# Shaping a minibinder against the YeeJ Big-1 domain

The target was the Big-1 domain of YeeJ, an inverse autotransporter adhesin from Escherichia coli O157:H7. The site was a patch of β-strands and adjoining loops, offering a tyrosine ring, aliphatic side chains and several hydrogen-bonding groups.

Target sequence: VASFIADPSTIAATNSDLSTLKATVEDGSGNLIEGLTVYFALKSGSATLTSLTAVTDQNGIATTSVRGAITGSVTVSAVTTAGGMQTVDITLV

Starting 79-residue minibinder: SLEEKIKELRELSEYFEKEKKKMSVKELKEFIKKFKKIAKEAGVDFGDFSDVDFSNPENLEILELIQKTVINMLENELQ

The predicted pose of the binder on its target:
């Protein structure tokens, strides 16, 4: 995984406000990888991921979303079948 | 019941935490299949892990985190 971002990185703890999580996957030469499954997991915190997997599109991006009902910090991990992990932090208020 | 499935998933995850490094690839695949079935019956699709390299210990830690993610999400539904 080359990058992993949350937009927005702060959401309301209403269990309805969503942060969009995007993982970008590149090979060792920097080429975008389409059609690769990315796995998402909660590394810490309490939240709900709308999907635990997504397949990279033609731009090498796999997308999911997160929501939560408990204020605090949440860390989500993205990992591919070839290994490599990135994390992102989401703040629930 | 949802409570019984969550308890079963917790027990499986505790076993995995203790035994993951001692499990063969075949045992790991069978474990993941069992966990996925129970999770799906409880309402969470665990996803497809057929492409995961189980010989990489980082992937075993990720599988454990995903198990805990499923349990967390189900416990939130119980509340």
């Amino acid at each position: 995984v080359a990058s992993f971002i949350a937009d927005p990185s702060t959401i309301a703890a209403t269990n309805s406000d969503l942060s969009t999580l995007k993982a970008t996957v590149e090979d060792g030469s920097g080429n975008l990888i389409e059609g690769l499954t990315v796995y998402f997991a909660l590394k810490s915190g309490s939240a709900t991921l709308t999907s635990l997997t997504a397949v990279t599109d033609q731009n090498g991006i796999a997308t999911t979303s997160v929501r939560g009902a408990i204020t605090g910090s949440v860390t989500v991990s993205a990992v591919t079948t070839a290994g490599g992990m990135q994390t992102v932090d989401i703040t629930l208020v | 019941s949802l409570e019984e499935k969550i308890k079963e998933l917790r027990e499986l995850s505790e076993y995995f935490e203790k035994e993951k490094k001692k499990m063969s690839v075949k045992e790991l695949k069978e474990f993941i299949k069992k966990f996925k079935k129970i999770a799906k019956e409880a309402g969470v699709d665990f996803g497809d892990f057929s492409d995961v390299d189980f010989s990489n210990p980082e992937n075993l830690e990720i599988l454990e985190l995903i198990q805990k993610t499923v349990i967390n999400m189900l416990e939130n539904e119980l509340q």

All structures and binding outcomes described here were computed, and none has been tested by experiment.

At the start, the binder's third helix laid Ile62, Leu65, Ile66, Thr69 and Met73 against target Val79, Lys43, Tyr39, Leu42 and Thr48, respectively, while the preceding loop also met Tyr39. Each candidate was built on, and compared with, the best design so far, called the template. Substitutions always refer to the binder.

## The helix beside target Leu42 to Ser46

Candidate 1 combined L2K and N72Q, and its predicted effect on binding was negligible. Binder position 2 made no lasting target contact. Binder Asn72 had hydrogen-bonded to target Ser46 and the Gly45 backbone; the longer glutamine kept the Ser46 bond and rested against Leu42. Contacts appeared at target Thr81, while a backbone bond from binder Asp48 to target Tyr39 disappeared. The template stayed.

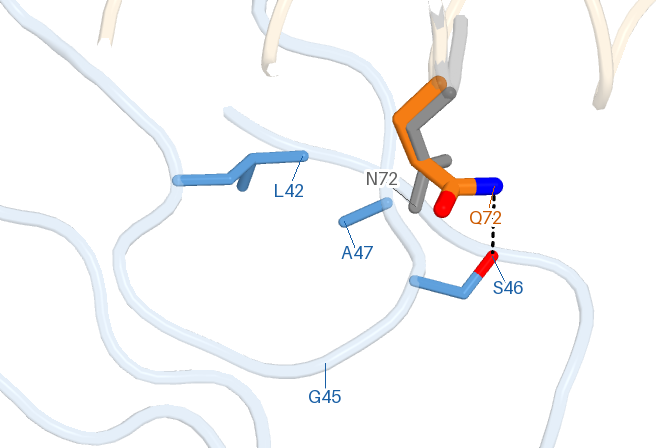
N72Q, with the old side chain gray, the new one orange, and target Leu42, Gly45 and Ser46 blue. Only one of the repeated predictions is pictured each time, with dashes for its possible hydrogen bonds; the discussion ignores those that don't recur across predictions.

Carrying D51S and N72T, candidate 2 was expected to bind about as well as the template and was not kept. Binder position 51 lost a faint touch on target Thr81. The binder's Thr72 leaned on target Leu42 without the asparagine's hydrogen bonds, but binder Asn76 bonded to target Ser46, perhaps compensating.

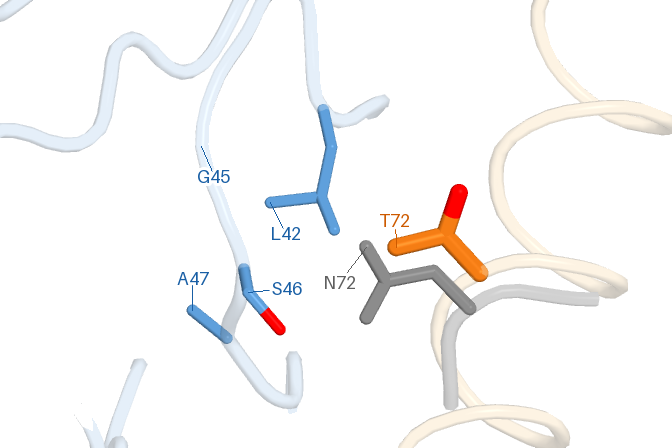
N72T beside target Leu42, Gly45, Ser46 and Ala47.

With V44I, F49I, L63I and L65M, candidate 3 had much the same modelled affinity, so the template stood. Binder Ile49 covered target Tyr39 as phenylalanine had, suggesting that a ring was unnecessary there. Binder Met65 inherited leucine's contact with target Lys43, position 44 still grazed target Leu52, and position 63 stayed out of contact.

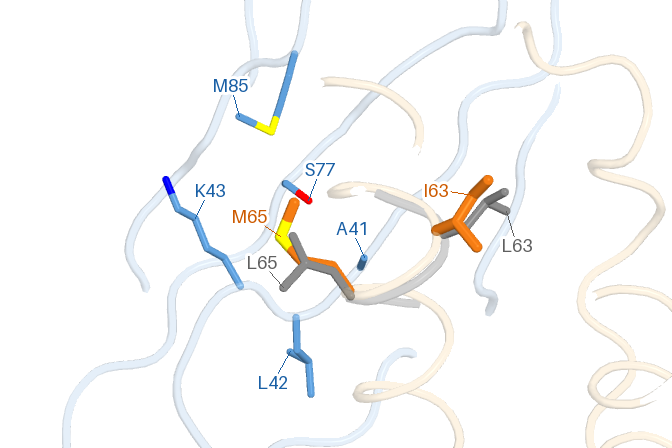
L65M and L63I, with target Ala41, Leu42 and Lys43.

## Along the helix face

Candidate 4's I62L and T69N left predicted affinity far lower and were discarded. Binder Ile62 had covered target Val79, while binder Thr69 had both packed against target Leu42 and bonded to its backbone. Threonine's methyl and hydroxyl suit that double role, which asparagine may fill poorly. However, the candidate could not be placed reliably on the target, and either substitution might have been responsible.

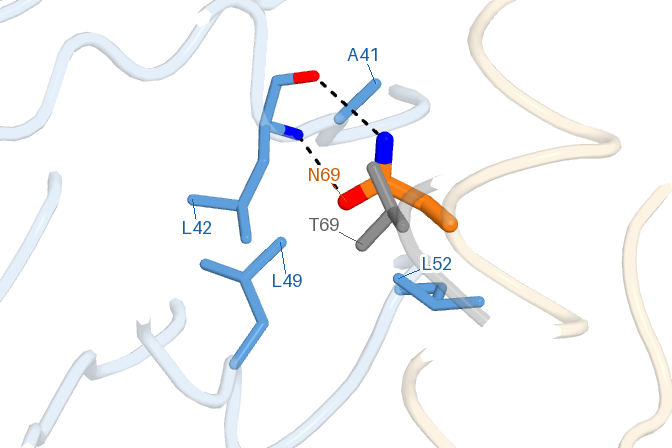
T69N with target Ala41, Leu42, Leu49 and Leu52.

In candidate 5, D45M, D51T, T69V and E77W badly hurt computed binding and were dropped. Binder Asp45, Asp51 and Glu77 had only brushed the target. Valine resembles threonine in shape but lacks its hydroxyl, so losing the bond to target Leu42 was a plausible cause, though no dependable complex emerged to confirm it.

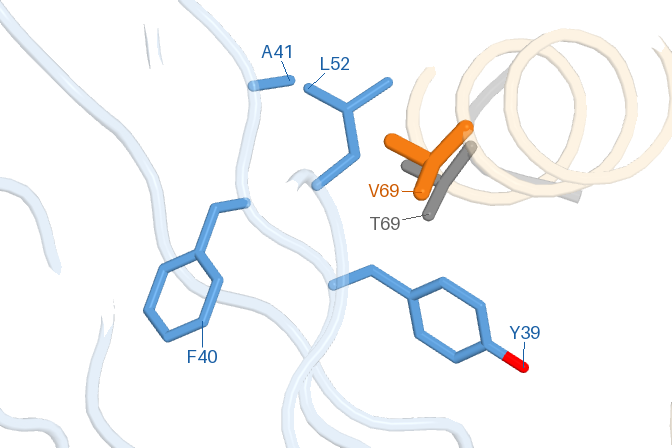
T69V, with the old binder overlaid on the new pose, and target Tyr39, Phe40, Ala41 and Leu52.

For candidate 6, with F49M, N59Q, Q67M and M73N, the predicted effect was neutral, and the template remained. Binder Met49 maintained packing on target Tyr39, binder Gln59 bonded to the target's Thr81 backbone, and position 67 stayed clear. Binder Asn73 exchanged methionine's packing on target Thr48 for a bond to the Leu49 backbone, possibly an even trade.

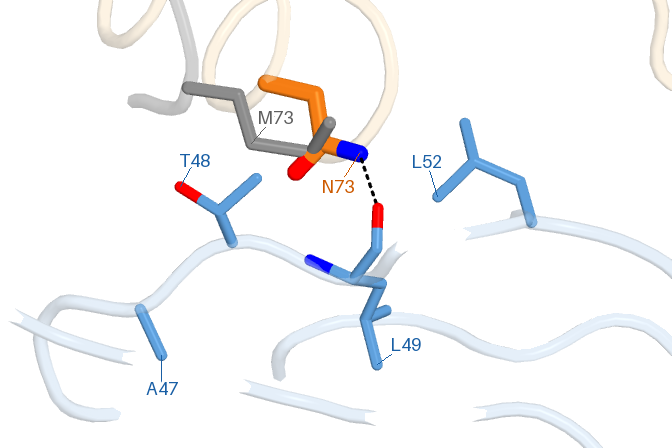
M73N beside target Ala47, Thr48, Leu49 and Leu52.

Bearing D48R, D51Y, I62R and N76F, candidate 7 was predicted to be a far weaker binder and was set aside. Its placement was uncertain. Arginine put a long, charged side chain where binder Ile62 had met nonpolar target Val79, a likely mismatch, but the other substitutions also added bulk near target Tyr39, Thr81 and Thr48.

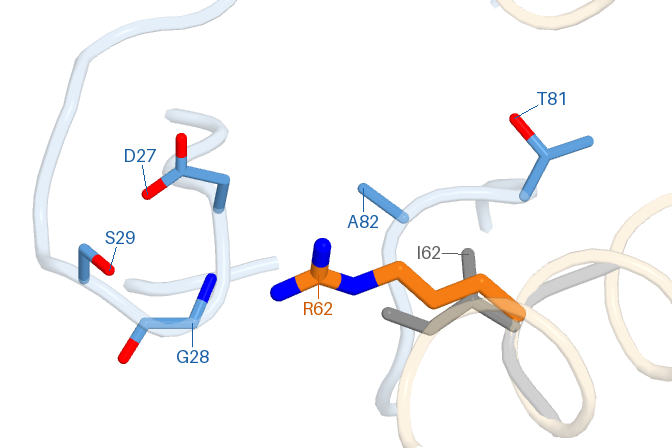
I62R, with the old binder overlaid on the new pose, and target Asp27, Ser29 and Thr81.

Candidate 8 introduced F49Y, I66F, V70R and M73W, and its modelled affinity fell far below the template's. The replaced residues had faced target Tyr39, Leu52 and Thr48. Enlarging them all may have crowded the interface, although no trustworthy arrangement showed this. None was retained.

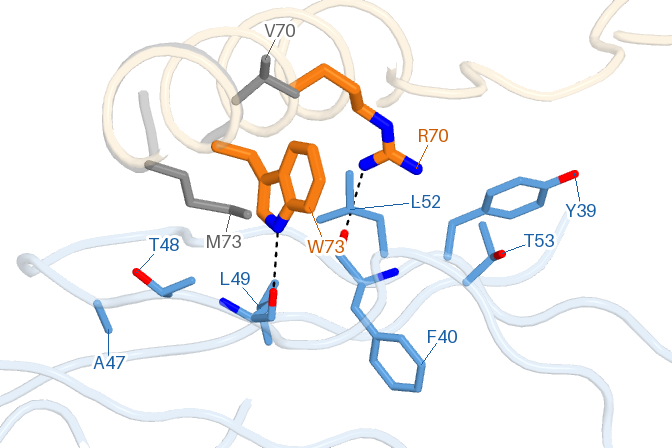
M73W and V70R, with target Tyr39, Thr48, Leu49 and Leu52.

K18R, V44L, T69N and N76K left candidate 9 with far lower predicted affinity and were rejected. Its new contacts were unreliable. Of the replaced binder residues, only Thr69 had engaged the target firmly, again casting suspicion on its loss.

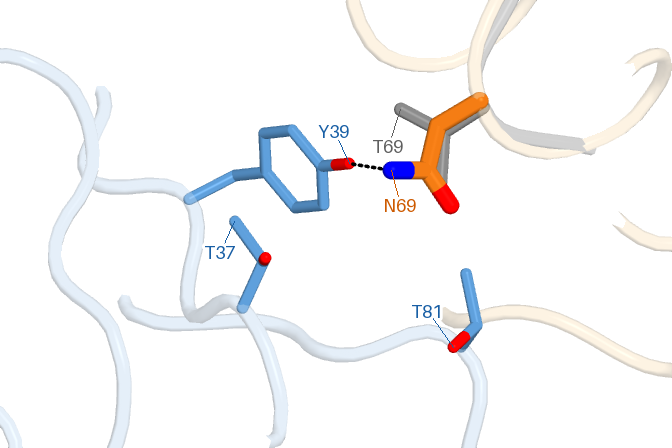
T69N, with the old binder overlaid on the new pose, and target Thr37, Tyr39 and Thr81.

## The binder loop and the helix ends

In candidate 10, F49T and N72D helped predicted binding, making it the new template. The local contacts did not explain this: binder Thr49 only skimmed target Tyr39, and binder Asp72 lost the bonds to target Gly45 and Ser46. The benefit may have arisen elsewhere, since binder Asp51 now hydrogen-bonded to target Thr37 and binder Asn59 settled against target Thr81.

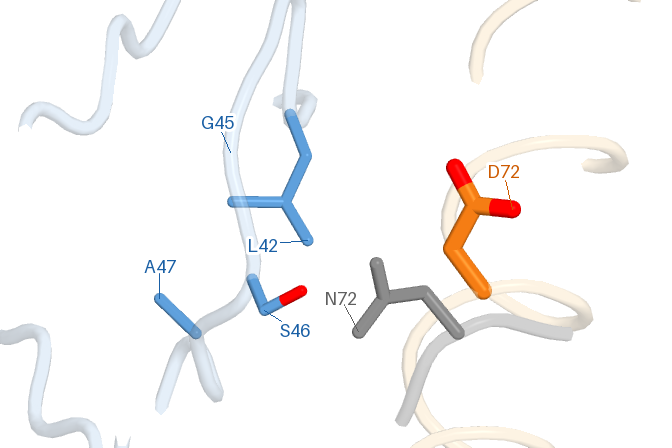
N72D beside target Leu42, Gly45, Ser46 and Ala47.

Candidate 11 added F31L, V44I, T49M and N59Q, with a favorable computed effect, and all were carried forward. Flexible, nonpolar Met49 restored the binder's packing on target Tyr39 at that position. Binder Gln59 still met target Thr81, Ile44 remained marginal, and Leu31 was out of contact. In the binder loop, Asp51 switched its bonding from target Thr37 to Tyr39, Asp48 lost its bond, and Phe46 gained packing on target Leu52 and a backbone bond to Thr53. A better-seated loop was one plausible explanation.

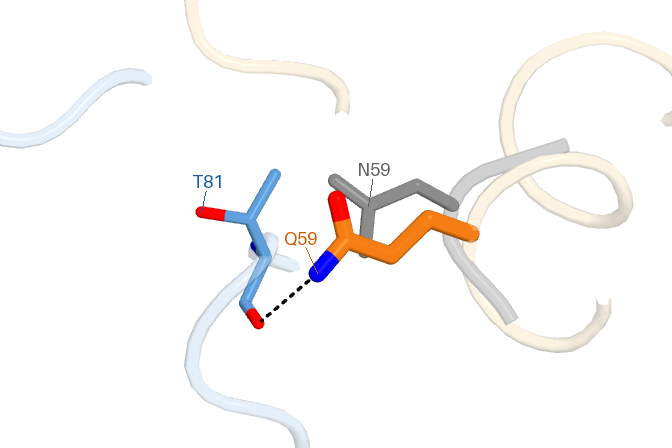
N59Q beside target Thr81.

Carrying Q59Y, L65M, D72E and M73S, candidate 12 was expected to bind far more weakly and was not adopted. Binder Tyr59, Met65 and Glu72 all gained contacts, including target Tyr39, Lys43 and Ser46, respectively. However, binder Met73 had by now spanned target Thr48, Leu49 and Leu52, and the small serine lost both leucines despite bonding to the Ala47 backbone. The binder loop also lost bonds to target Thr53 and Tyr39. These losses may have outweighed the gains.

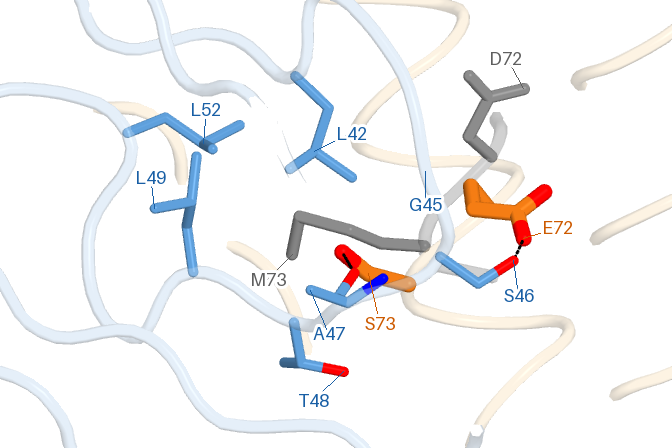
M73S and D72E, with target Leu42, Ser46, Thr48, Leu49 and Leu52.

## The surface around target Ala41 and Leu52

With Y15K, L63F, L65M and D72Q, candidate 13 had higher modelled affinity and became the template. Binder Leu65 had scarcely reached target Ala41, whereas methionine lay against both Ala41 and Val79. Binder Lys15 and Phe63 made no lasting target contact, and Gln72, like aspartate, only grazed target Leu42. The added nonpolar packing may have helped, but L65M had also appeared in candidates 3 and 12 without an overall gain.

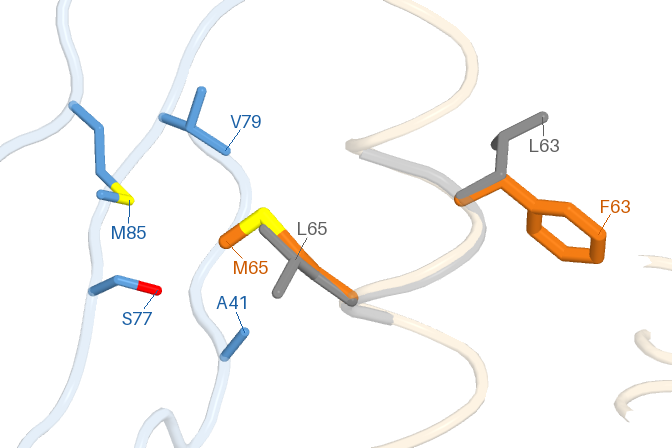
L65M and L63F, with target Ala41, Ser77, Val79 and Met85.

Candidate 14's I44F, M49H, M65I and V70L left predicted affinity far lower, and the template was kept. No reliable complex was obtained. Polar histidine may have covered target Tyr39 poorly, branched isoleucine may have lacked methionine's reach toward Ala41 and Val79, or the larger binder residues at 44 and 70 may have crowded target Leu52.

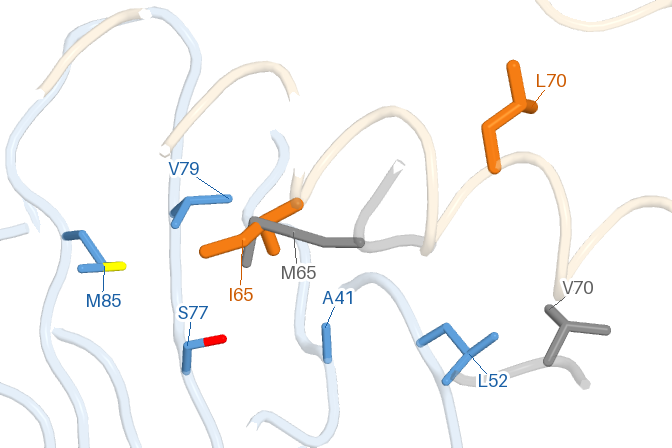
M65I and V70L, with target Ala41, Leu52 and Val79.

In candidate 15, T69M, Q72M, M73L and N76F severely hurt computed binding and were discarded. Binder Thr69 had hydrogen-bonded to target Leu42, and binder Asn76 to target Ser46 and Ala47. Nonpolar side chains could not replace those bonds, a possible cause that the uncertain placement left unconfirmed.

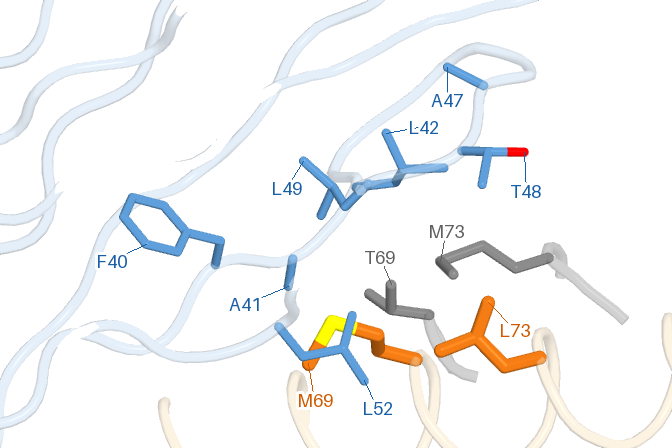
T69M and M73L, with target Ala41, Leu42, Thr48 and Leu52.

For candidate 16, with M49D, T69D, Q72D and N76K, the predicted effect was strongly unfavorable, and the template stood. Binder Met49 had rested on target Tyr39, and binder Thr69 among target Ala41, Leu42 and Leu52. Burying aspartates there would probably be costly because charged groups must shed water, though the new contacts could not be established.

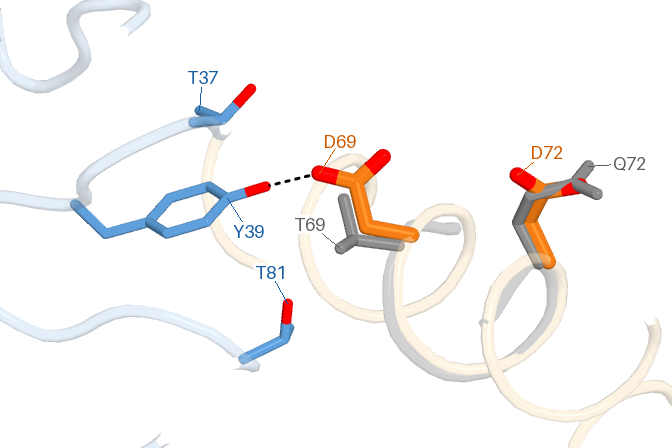
T69D and Q72D, with the old binder overlaid on the new pose, and target Thr37, Tyr39 and Thr81.

## The whole interface

Candidate 13 was the best overall, with a confidently modelled interface and far better predicted binding than the start. It carried Y15K, F31L, V44I, F49M, N59Q, L63F, L65M and N72Q.

Final sequence: SLEEKIKELRELSEKFEKEKKKMSVKELKELIKKFKKIAKEAGIDFGDMSDVDFSNPEQLEIFEMIQKTVIQMLENELQ

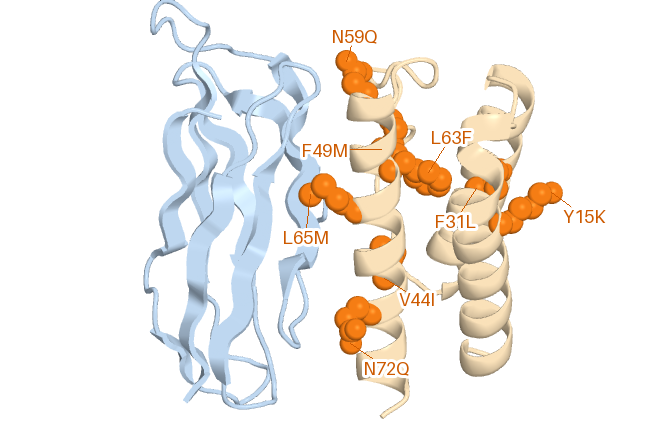
The final complex, with the target pale blue, the binder pale orange, and side chains differing from the start as orange spheres.

The predictions favored a largely aliphatic helix face: binder Ile62, Met65 and Ile66 over target Tyr39, Ala41, Val79 and Leu52, with the long binder Met73 reaching target Thr48, Leu49 and Leu52. Between them, binder Thr69 combined compact packing with a bond to the target's Leu42 backbone. Every candidate replacing it fared far worse, although it was never replaced alone.

Amides flanked this face, with binder Gln59 bonding to target Thr81 and binder Asn76 to target Ser46 and Ala47. From the binder loop, Met49, Val52 and the hydrogen-bonding Asp51 gathered around target Tyr39, while Phe46 met target Leu52. Binder positions 49 and 72 tolerated several side chains. As far as grouped substitutions could show, the predictions favored keeping the binder's Thr69 and Asn76, and avoiding charge or much extra bulk where the helix met the target's nonpolar surface.